# Minibinder mutations at the surface of a TRASH domain-containing protein

The starting design was a 90-residue minibinder set against a TRASH domain-containing protein from Pirellulaceae. All structures and binding effects described here were predicted by computation, not measured.

Target sequence: MLIAALLITATATSVRAQELSEHDKIHVAVQEICPISGQKLGSMGTPLKVKIGEEIVFVCCKGCLKKQVNPTHWATIHNNFAKAQGICPVMENKLSAKAKWTIVDGQIFYVCCPPCTEKIAKDPKAYMKKLDELYLASLKSAQK

Starting binder sequence: QKYEISIDVSKLLSPNYEFGIYFDGNSSEYLNNPLKKEVEKIIKEKLGDDLDYILILRRIVEEDGEKYYIFDVFYRKDGKTYVATLEVKV

Structure prediction before any mutation:
């Protein structure tokens, strides 16, 4: 009958559908706020992964999916990304406040110099792993 | 009053780049009027007259006691979409 079938699918699937990976949880913690609403990510339920322009970022809830980015919040999350990265992932030297950047596979990376951009583009998976390590270290340092 | 404004080399964006869905407007309103006019002048000089462009604020940064706004300049030229970086000391 009825849709007892619907009960089965809805219940099990819903529990698992919104789970974020460990990579995503690190990036949510670094981003901290929604670029649309300014709300702290997690305060409105599980953040949603979206693509804005060339970048994969998080928004606070489904209610933001048809709304516009707030420019101040957008700048805030990018300052958060740069601060959490801290060093160039290629040269491992400290980044200046006006560090250059590149976007590879939806991820922004800050670099100390233009040749570093090409190195990241040639091996994006390795540098994504490095970025996650830098982000995680920054989050652990902030807890202290 | 001297203004410090620079534009980096433009990058061609993907043909399927869809910008306007998430950003409604030009972030130049974050600049005071004299600075806004100087930015418009430099964009015309470096990128072209009568250019269809949008400024999107990317970062607000502070270095050595000086404050900078960093913008993306998204513009269309000859049917293609480009992005350049505009740095403005405020």
């Amino acid at each position: 009958m009825l849709i007892a079938a619907l009960l089965i699918t809805a219940t099990a699937t819903s529990v698992r559908a919104q789970e974020l990976s460990e990579h995503d949880k690190i990036h949510v913690a670094v981003q901290e706020i929604c670029p649309i609403s300014g709300q702290k990510l997690g305060s409105m339920g599980t953040p949603l992964k979206v693509k804005i322009g060339e970048e994969i970022v998080f928004v606070c809830c489904k209610g933001c999916l048809k709304k516009q980015v707030n420019p101040t919040h957008w700048a805030t999350i990018h300052n958060n990304f740069a601060k959490a990265q801290g060093i160039c992932p290629v040269m491992e030297n400290k980044l200046s406040a006006k560090a250059k950047w590149t976007i590879v596979d939806g991820q922004i990376f800050y670099v100390c110099c233009p040749p570093c951009t090409e190195k990241i583009a040639k091996d994006p998976k390795a540098y994504m792993k490095k970025l996650d390590e830098l982000y995680l270290a920054s989050l652990k340092s902030a807890q202290k | 009053q001297k203004y410090e404004i620079s534009i980096d080399v433009s990058k061609l964006l993907s043909p399927n780049y869809e910008f306007g869905i998430y950003f409604d407007g030009n972030s130049s309103e974050y600049l005071n009027n004299p600075l806004k006019k100087e930015v418009e002048k430099i964009i015309k000089e470096k990128l072209g007259d009568d250019l269809d462009y949008i400024l999107i604020l990317r970062r607000i940064v502070e270095e050595d006691g000086e404050k900078y706004y960093i913008f993306d300049v998204f513009y269309r030229k000859d049917g293609k979409t480009y992005v350049a970086t505009l740095e403005v000391k405020v």

Binder loop residues Tyr17, Tyr22 and Phe23 lay across the target's Ile52–Glu54 segment, with Phe23 also reaching Val69 and Trp74. The binder's second strand ran along the target helix bearing Ala75, His78 and Asn79, while its Arg58, Ile70 and Thr85 met target Trp101. Each candidate was made from the running best and compared with it. Mutations always refer to the binder.

## The binder's loops and strands

The first candidate, E18K, was a heavy loser for predicted binding. Binder Glu18, in a loop, had no stable contact with the target, yet reversing its charge left the binder without a reliable placement. The contacts offered no explanation.

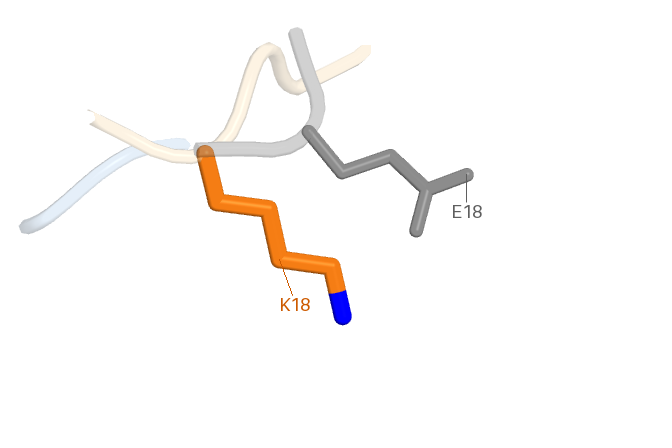
E18K, with no target residue near enough to draw; close-ups show old side chains in gray, new ones in orange and target residues in blue. In every panel, a dashed line is a polar contact in that particular model; the discussion ignores those that don't recur across predictions.

Against the running best, G20S with L57T and R58F likely lost badly on binding. No dependable complex emerged. Binder Gly20 had only grazed target Gln68, and Leu57 had rested on Ala75. Arg58 had formed a salt bridge with target Glu55, a hydrogen bond with His78 and a contact with Trp101. Phenylalanine cannot supply those polar interactions, although its share of the loss was not isolated.

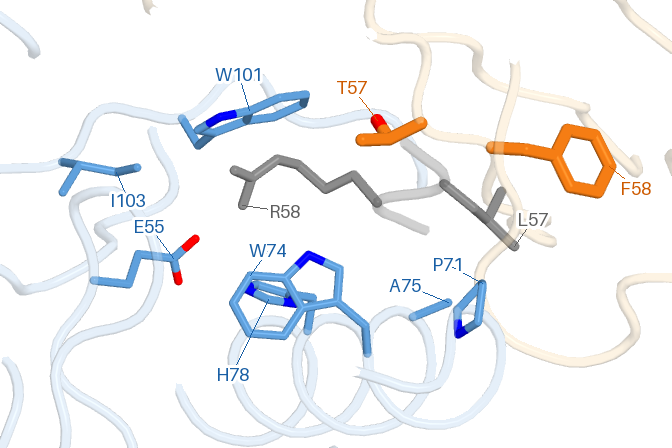
R58F and L57T, overlaid on the earlier pose, near target Glu55, Ala75, His78 and Trp101.

Once D8T and R59N were made, the binder was predicted to grip far more loosely. Its position became uncertain. Binder Asp8 had paired with target Lys100, while Arg59 had hydrogen-bonded to Asn79 and the Ala97 backbone and leaned on Tyr110. The shorter asparagine probably could not span these partners.

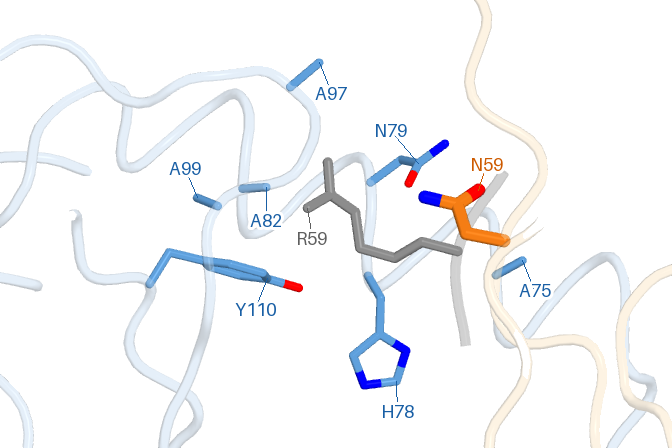
R59N, overlaid on the earlier pose, near target Asn79, Ala97 and Tyr110.

L12P with Y17F was a winner for predicted binding and became the running best. Binder position 12 made no lasting contact before or after, Phe17 covered target Gly53 and Glu54 as tyrosine had, and binder Glu63 left Ala97. The tyrosine hydroxyl thus seemed dispensable. Proline may have stiffened the loop, but the contacts did not account for the gain.

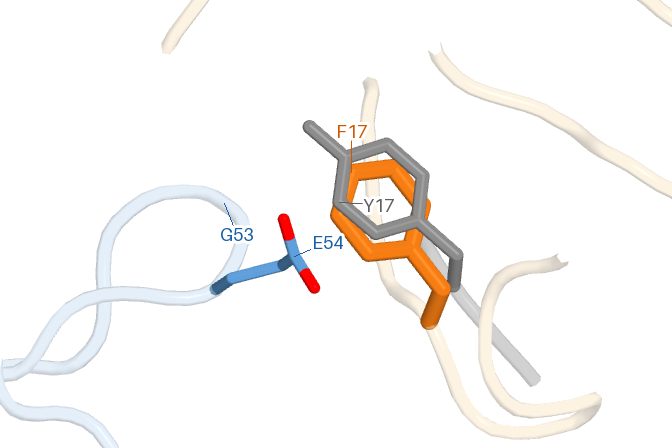
Y17F beside target Gly53 and Glu54.

Against the new running best, L57F with V83A likely lost heavily on binding. The model could not place this candidate reliably. Binder Leu57 had fitted against Pro71 and Ala75 of the target helix, where a rigid ring may have suited less well. Val83, on the fourth strand, had merely brushed target Glu54, but shortening it could have affected the fold.

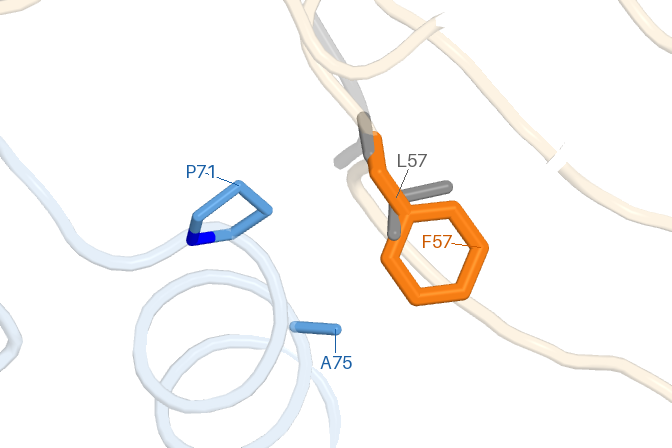
L57F beside target Pro71 and Ala75.

With L57K and I70V in place, the expected grip was much looser. Again no trustworthy arrangement was found. The mutations put a charge at the nonpolar contact with target Pro71 and Ala75 and trimmed a side chain touching Trp101. Threonine, phenylalanine and lysine at binder position 57 had all accompanied large losses, suggesting a preference for leucine's shape, though none was tested alone.

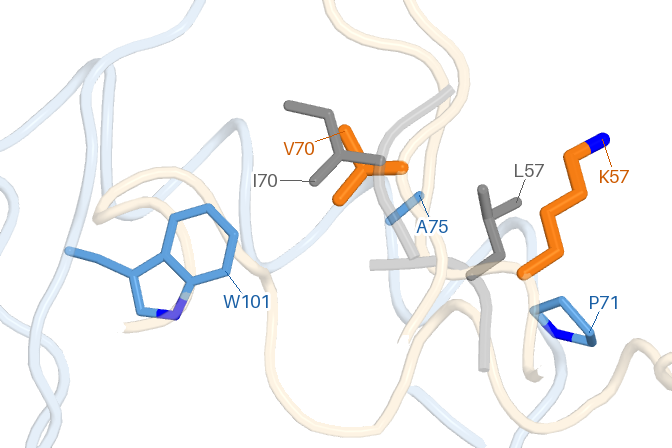
L57K and I70V, overlaid on the earlier pose, near target Pro71, Ala75 and Trp101.

## Loop positions and the interface rim

K11R alone was a predicted winner for binding and was carried forward. Binder Arg11 kept the lysine's salt bridge with target Glu54, and its broader guanidinium group may have offered better geometry. Binder Ile21, Tyr22 and Phe23 gained contacts with target Lys66, Leu65 and Gly53, respectively, while Phe23 and Asp24 gave up backbone hydrogen bonds to Gln68.

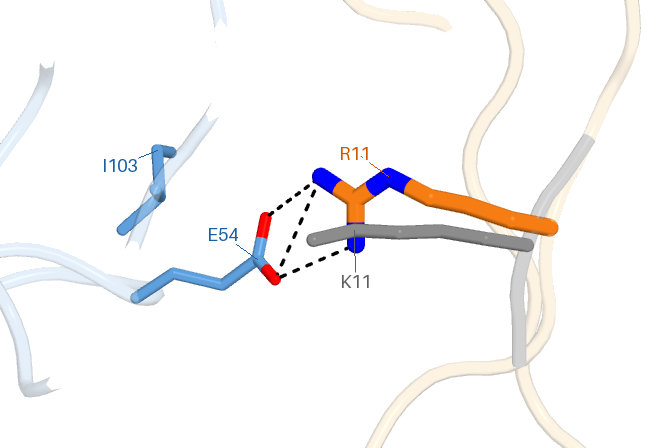
K11R near target Glu54 and Ile103.

Compared with the running best, S27T likely lost on binding. Binder Ser27 had skimmed target Pro71, and threonine sat more fully against it. The added contact did not explain the decline, though a branched side chain may have strained the loop.

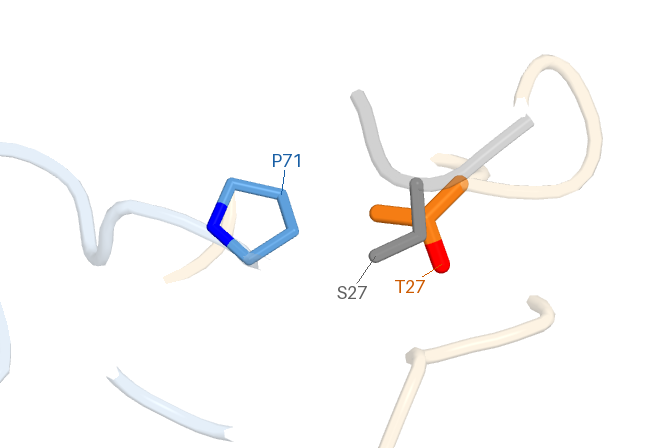
S27T beside target Pro71.

Once I21K was made, the binder was expected to hold about as tightly as the running best, which was retained. Position 21 traded contact with target Lys66 for a backbone hydrogen bond to Gln68. Binder Phe23 and Asp24 regained their bonds to Gln68 and Tyr22 reached Val50, but Phe23 left Gly53. These exchanges apparently balanced.

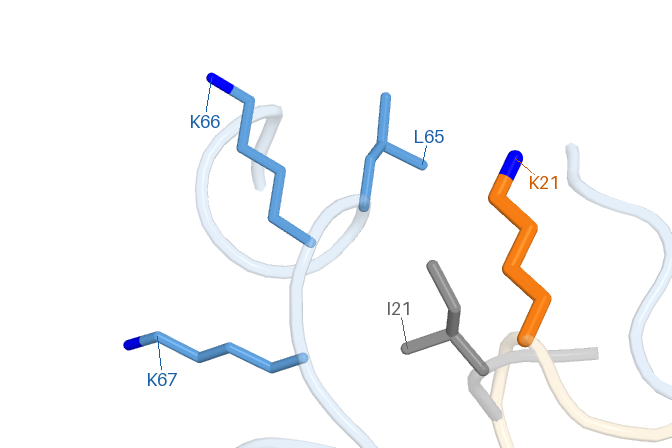
I21K near target Leu65, Lys66 and Lys67.

The combination of D8S, N26D and E63D won on predicted binding and became the running best. Binder position 8 lost its salt bridge with target Lys100, and position 26 its faint contact with Gln68. Position 63, by then salt-bridged to target Lys98, shifted to Ala97. These changes did not explain the gain or single out a mutation, but they indicated that neither salt bridge was essential.

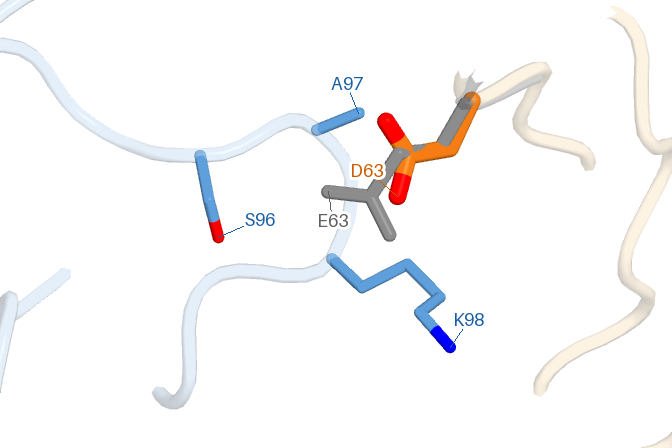
E63D near target Ser96, Ala97 and Lys98.

Against that design, I21Y with R59F likely lost by a wide margin on binding. Binder position 21 exchanged contacts with target Lys66 and Lys67 for a backbone bond to Gln68, resembling the neutral I21K shift. Phe59 still touched target Asn79 and Tyr110 but could not hydrogen-bond to Asn79. Together with R59N, this suggested a need for both length and hydrogen-bond donors, although neither replacement was isolated.

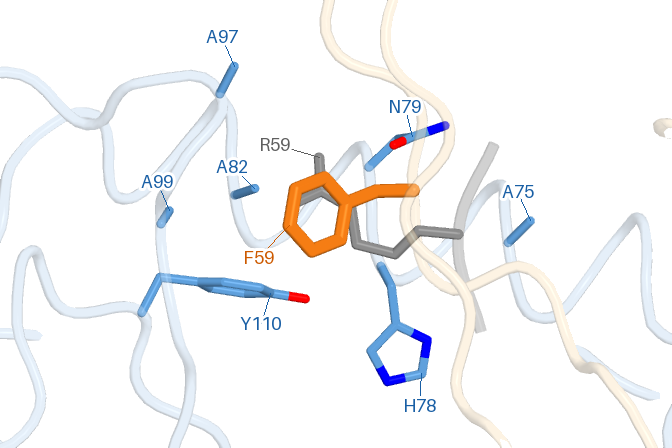
R59F near target His78, Asn79 and Tyr110.

After F17N and S27V, the predicted grip was looser. Binder Asn17 stayed against target Gly53 and Glu54 and added a hydrogen bond to Lys51. Val27 lost the light contact with target Pro71, from which binder Tyr30 also withdrew. The new bond may not have compensated for removing an aromatic ring or for placing another branched residue at 27.

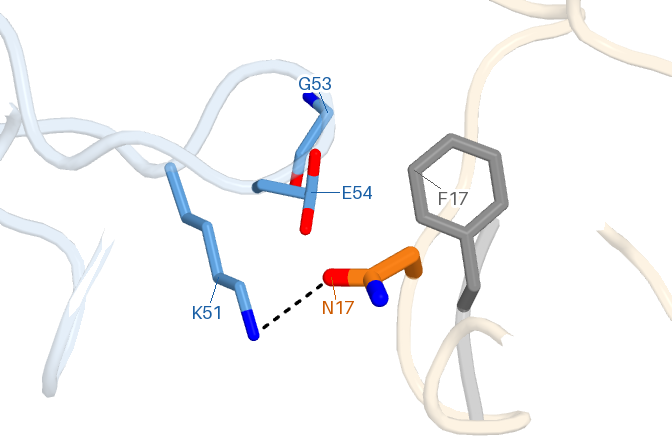
F17N near target Lys51, Gly53 and Glu54.

## The strands facing Asn79 and Trp101

I60L was a heavy loser in predicted binding. Binder Ile60 had made a backbone hydrogen bond to target Asn79, which leucine only grazed, and loop contacts with target Ile36, Gly53 and Lys66 also disappeared. Isoleucine's β-branching favors strand geometry and may have held the backbone in position.

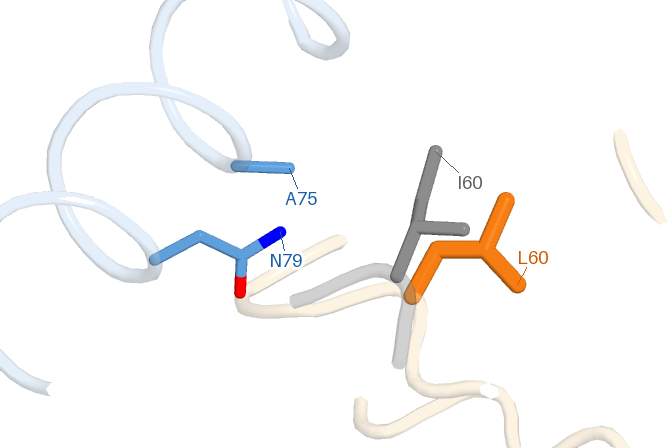
I60L near target Ala75 and Asn79.

Against the running best, I70S likely lost heavily on binding. Serine, on the binder's third strand, still touched target Trp101, but contacts with Gly53, Lys66 and Pro71 were lost elsewhere. A small polar residue probably covered the indole ring poorly, consistent with the earlier loss involving the shortened Val70.

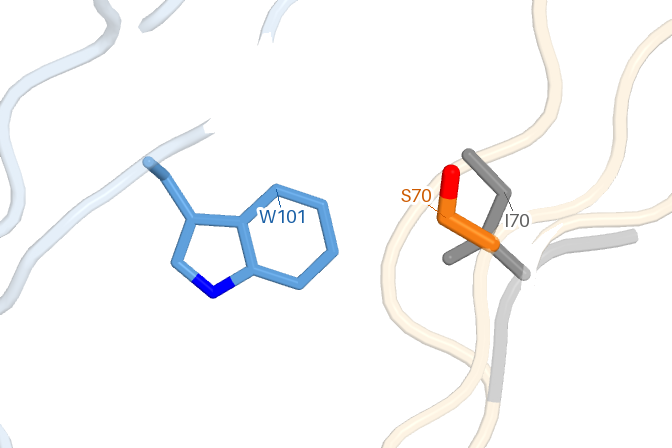
I70S beside target Trp101.

Once I21Y, I60F and D63E were made, the modelled hold was far weaker. Binder Tyr21 again swapped target Lys66 and Lys67 for Gln68, position 63 stayed on Ala97, and Phe23 left Ile52 and Gly53. Like leucine, Phe60 lacked β-branching and lost the backbone bond to target Asn79, making it a plausible contributor.

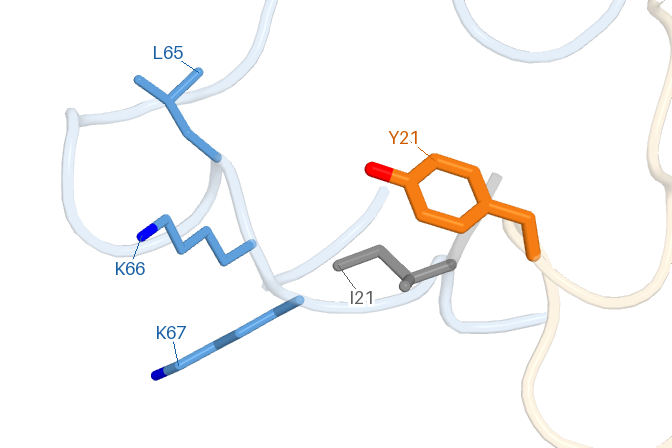
I21Y near target Leu65, Lys66 and Lys67.

D72P ranked as a heavy loser for predicted binding. Binder Asp72 had only marginal contact with target Trp101, and proline made no stable contact. Lacking a backbone amide hydrogen, proline probably distorted the third strand, which could explain the loss of contacts with target Gly53, Lys66 and Lys98 elsewhere.

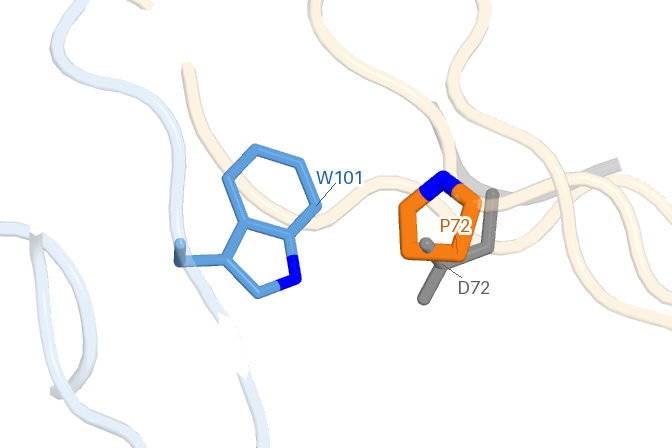
D72P near target Trp101.

## Aromatic loop residues and the outer strand positions

Against the running best, F17Q with Y22Q likely lost badly on binding. Binder Gln17 left target Gly53 and only grazed Glu54. Gln22 kept the backbone pairing with target Val69 but lost tyrosine's contacts with Ile36, Ile52 and Leu65 and its hydrogen bond to the Leu65 backbone. Flexible amides apparently substituted poorly for the rings, though the mutations' effects were not separated.

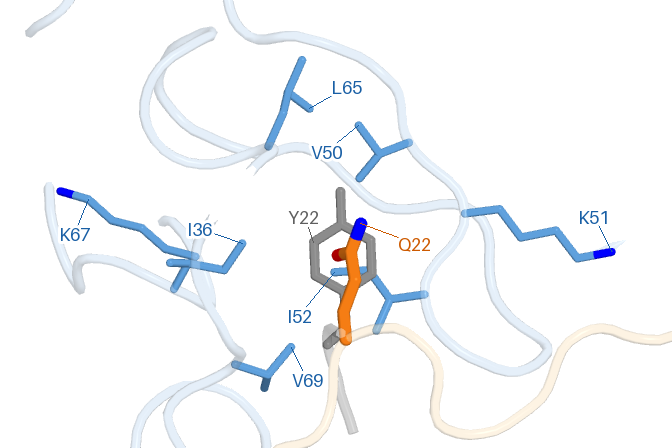
Y22Q near target Ile36, Ile52, Leu65 and Val69.

With E62K and T85E, the binder was expected to grip more loosely. Position 62 remained at the fringe of target Ala97, while binder Glu85 stayed on Trp101 and added a salt bridge with Lys100. Contacts with target Ile36 and Lys66 were lost, so the new ion pair may not have offset the wider rearrangement.

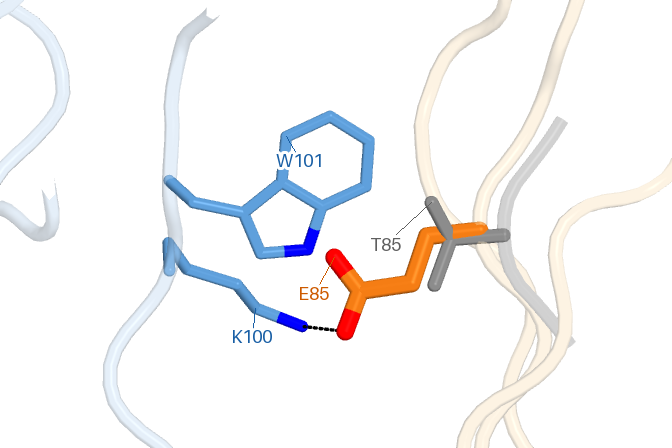
T85E near target Lys100 and Trp101.

## The interface as a whole

The overall best design carried D8S, K11R, L12P, Y17F, N26D and E63D. It was predicted to bind far better than the starting design, with a confidently modelled interface.

Final binder sequence: QKYEISISVSRPLSPNFEFGIYFDGDSSEYLNNPLKKEVEKIIKEKLGDDLDYILILRRIVEDDGEKYYIFDVFYRKDGKTYVATLEVKV

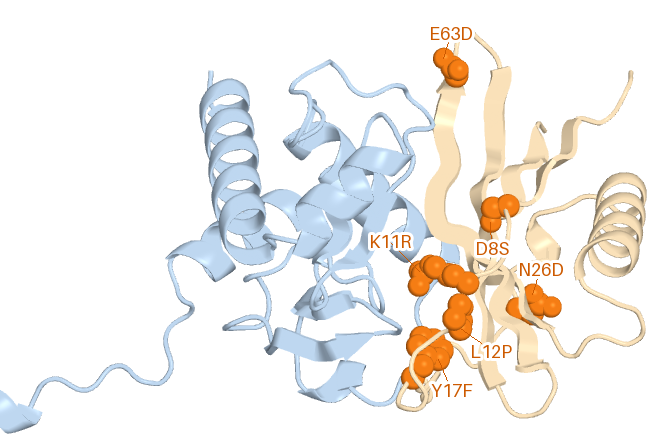
The final complex, with the target in pale blue, the binder in pale orange and side chains differing from the start as orange spheres.

In the binder's loops, the predictions favored arginine at 11 against target Glu54 and aromatic residues at 17 and 22 over the Ile52–Glu54 segment and Leu65. Phe23 and Tyr30 also contributed contacts but were never varied. On the strands, the predictions favored Leu57 against the target helix, long hydrogen-bonding arginines at 58 and 59, Ile60 at Asn79 and nonpolar Ile70 against Trp101. Support for positions 17, 22 and 57–59 came only from combined mutations.

The predictions disfavored lysine at binder position 18, branched residues at 27, proline within the third strand, and polar replacements for the nonpolar contact residues at 17, 22, 57 and 70. Salt bridges to target Lys100 appeared to offer little, and added contacts were no guarantee of better predicted binding.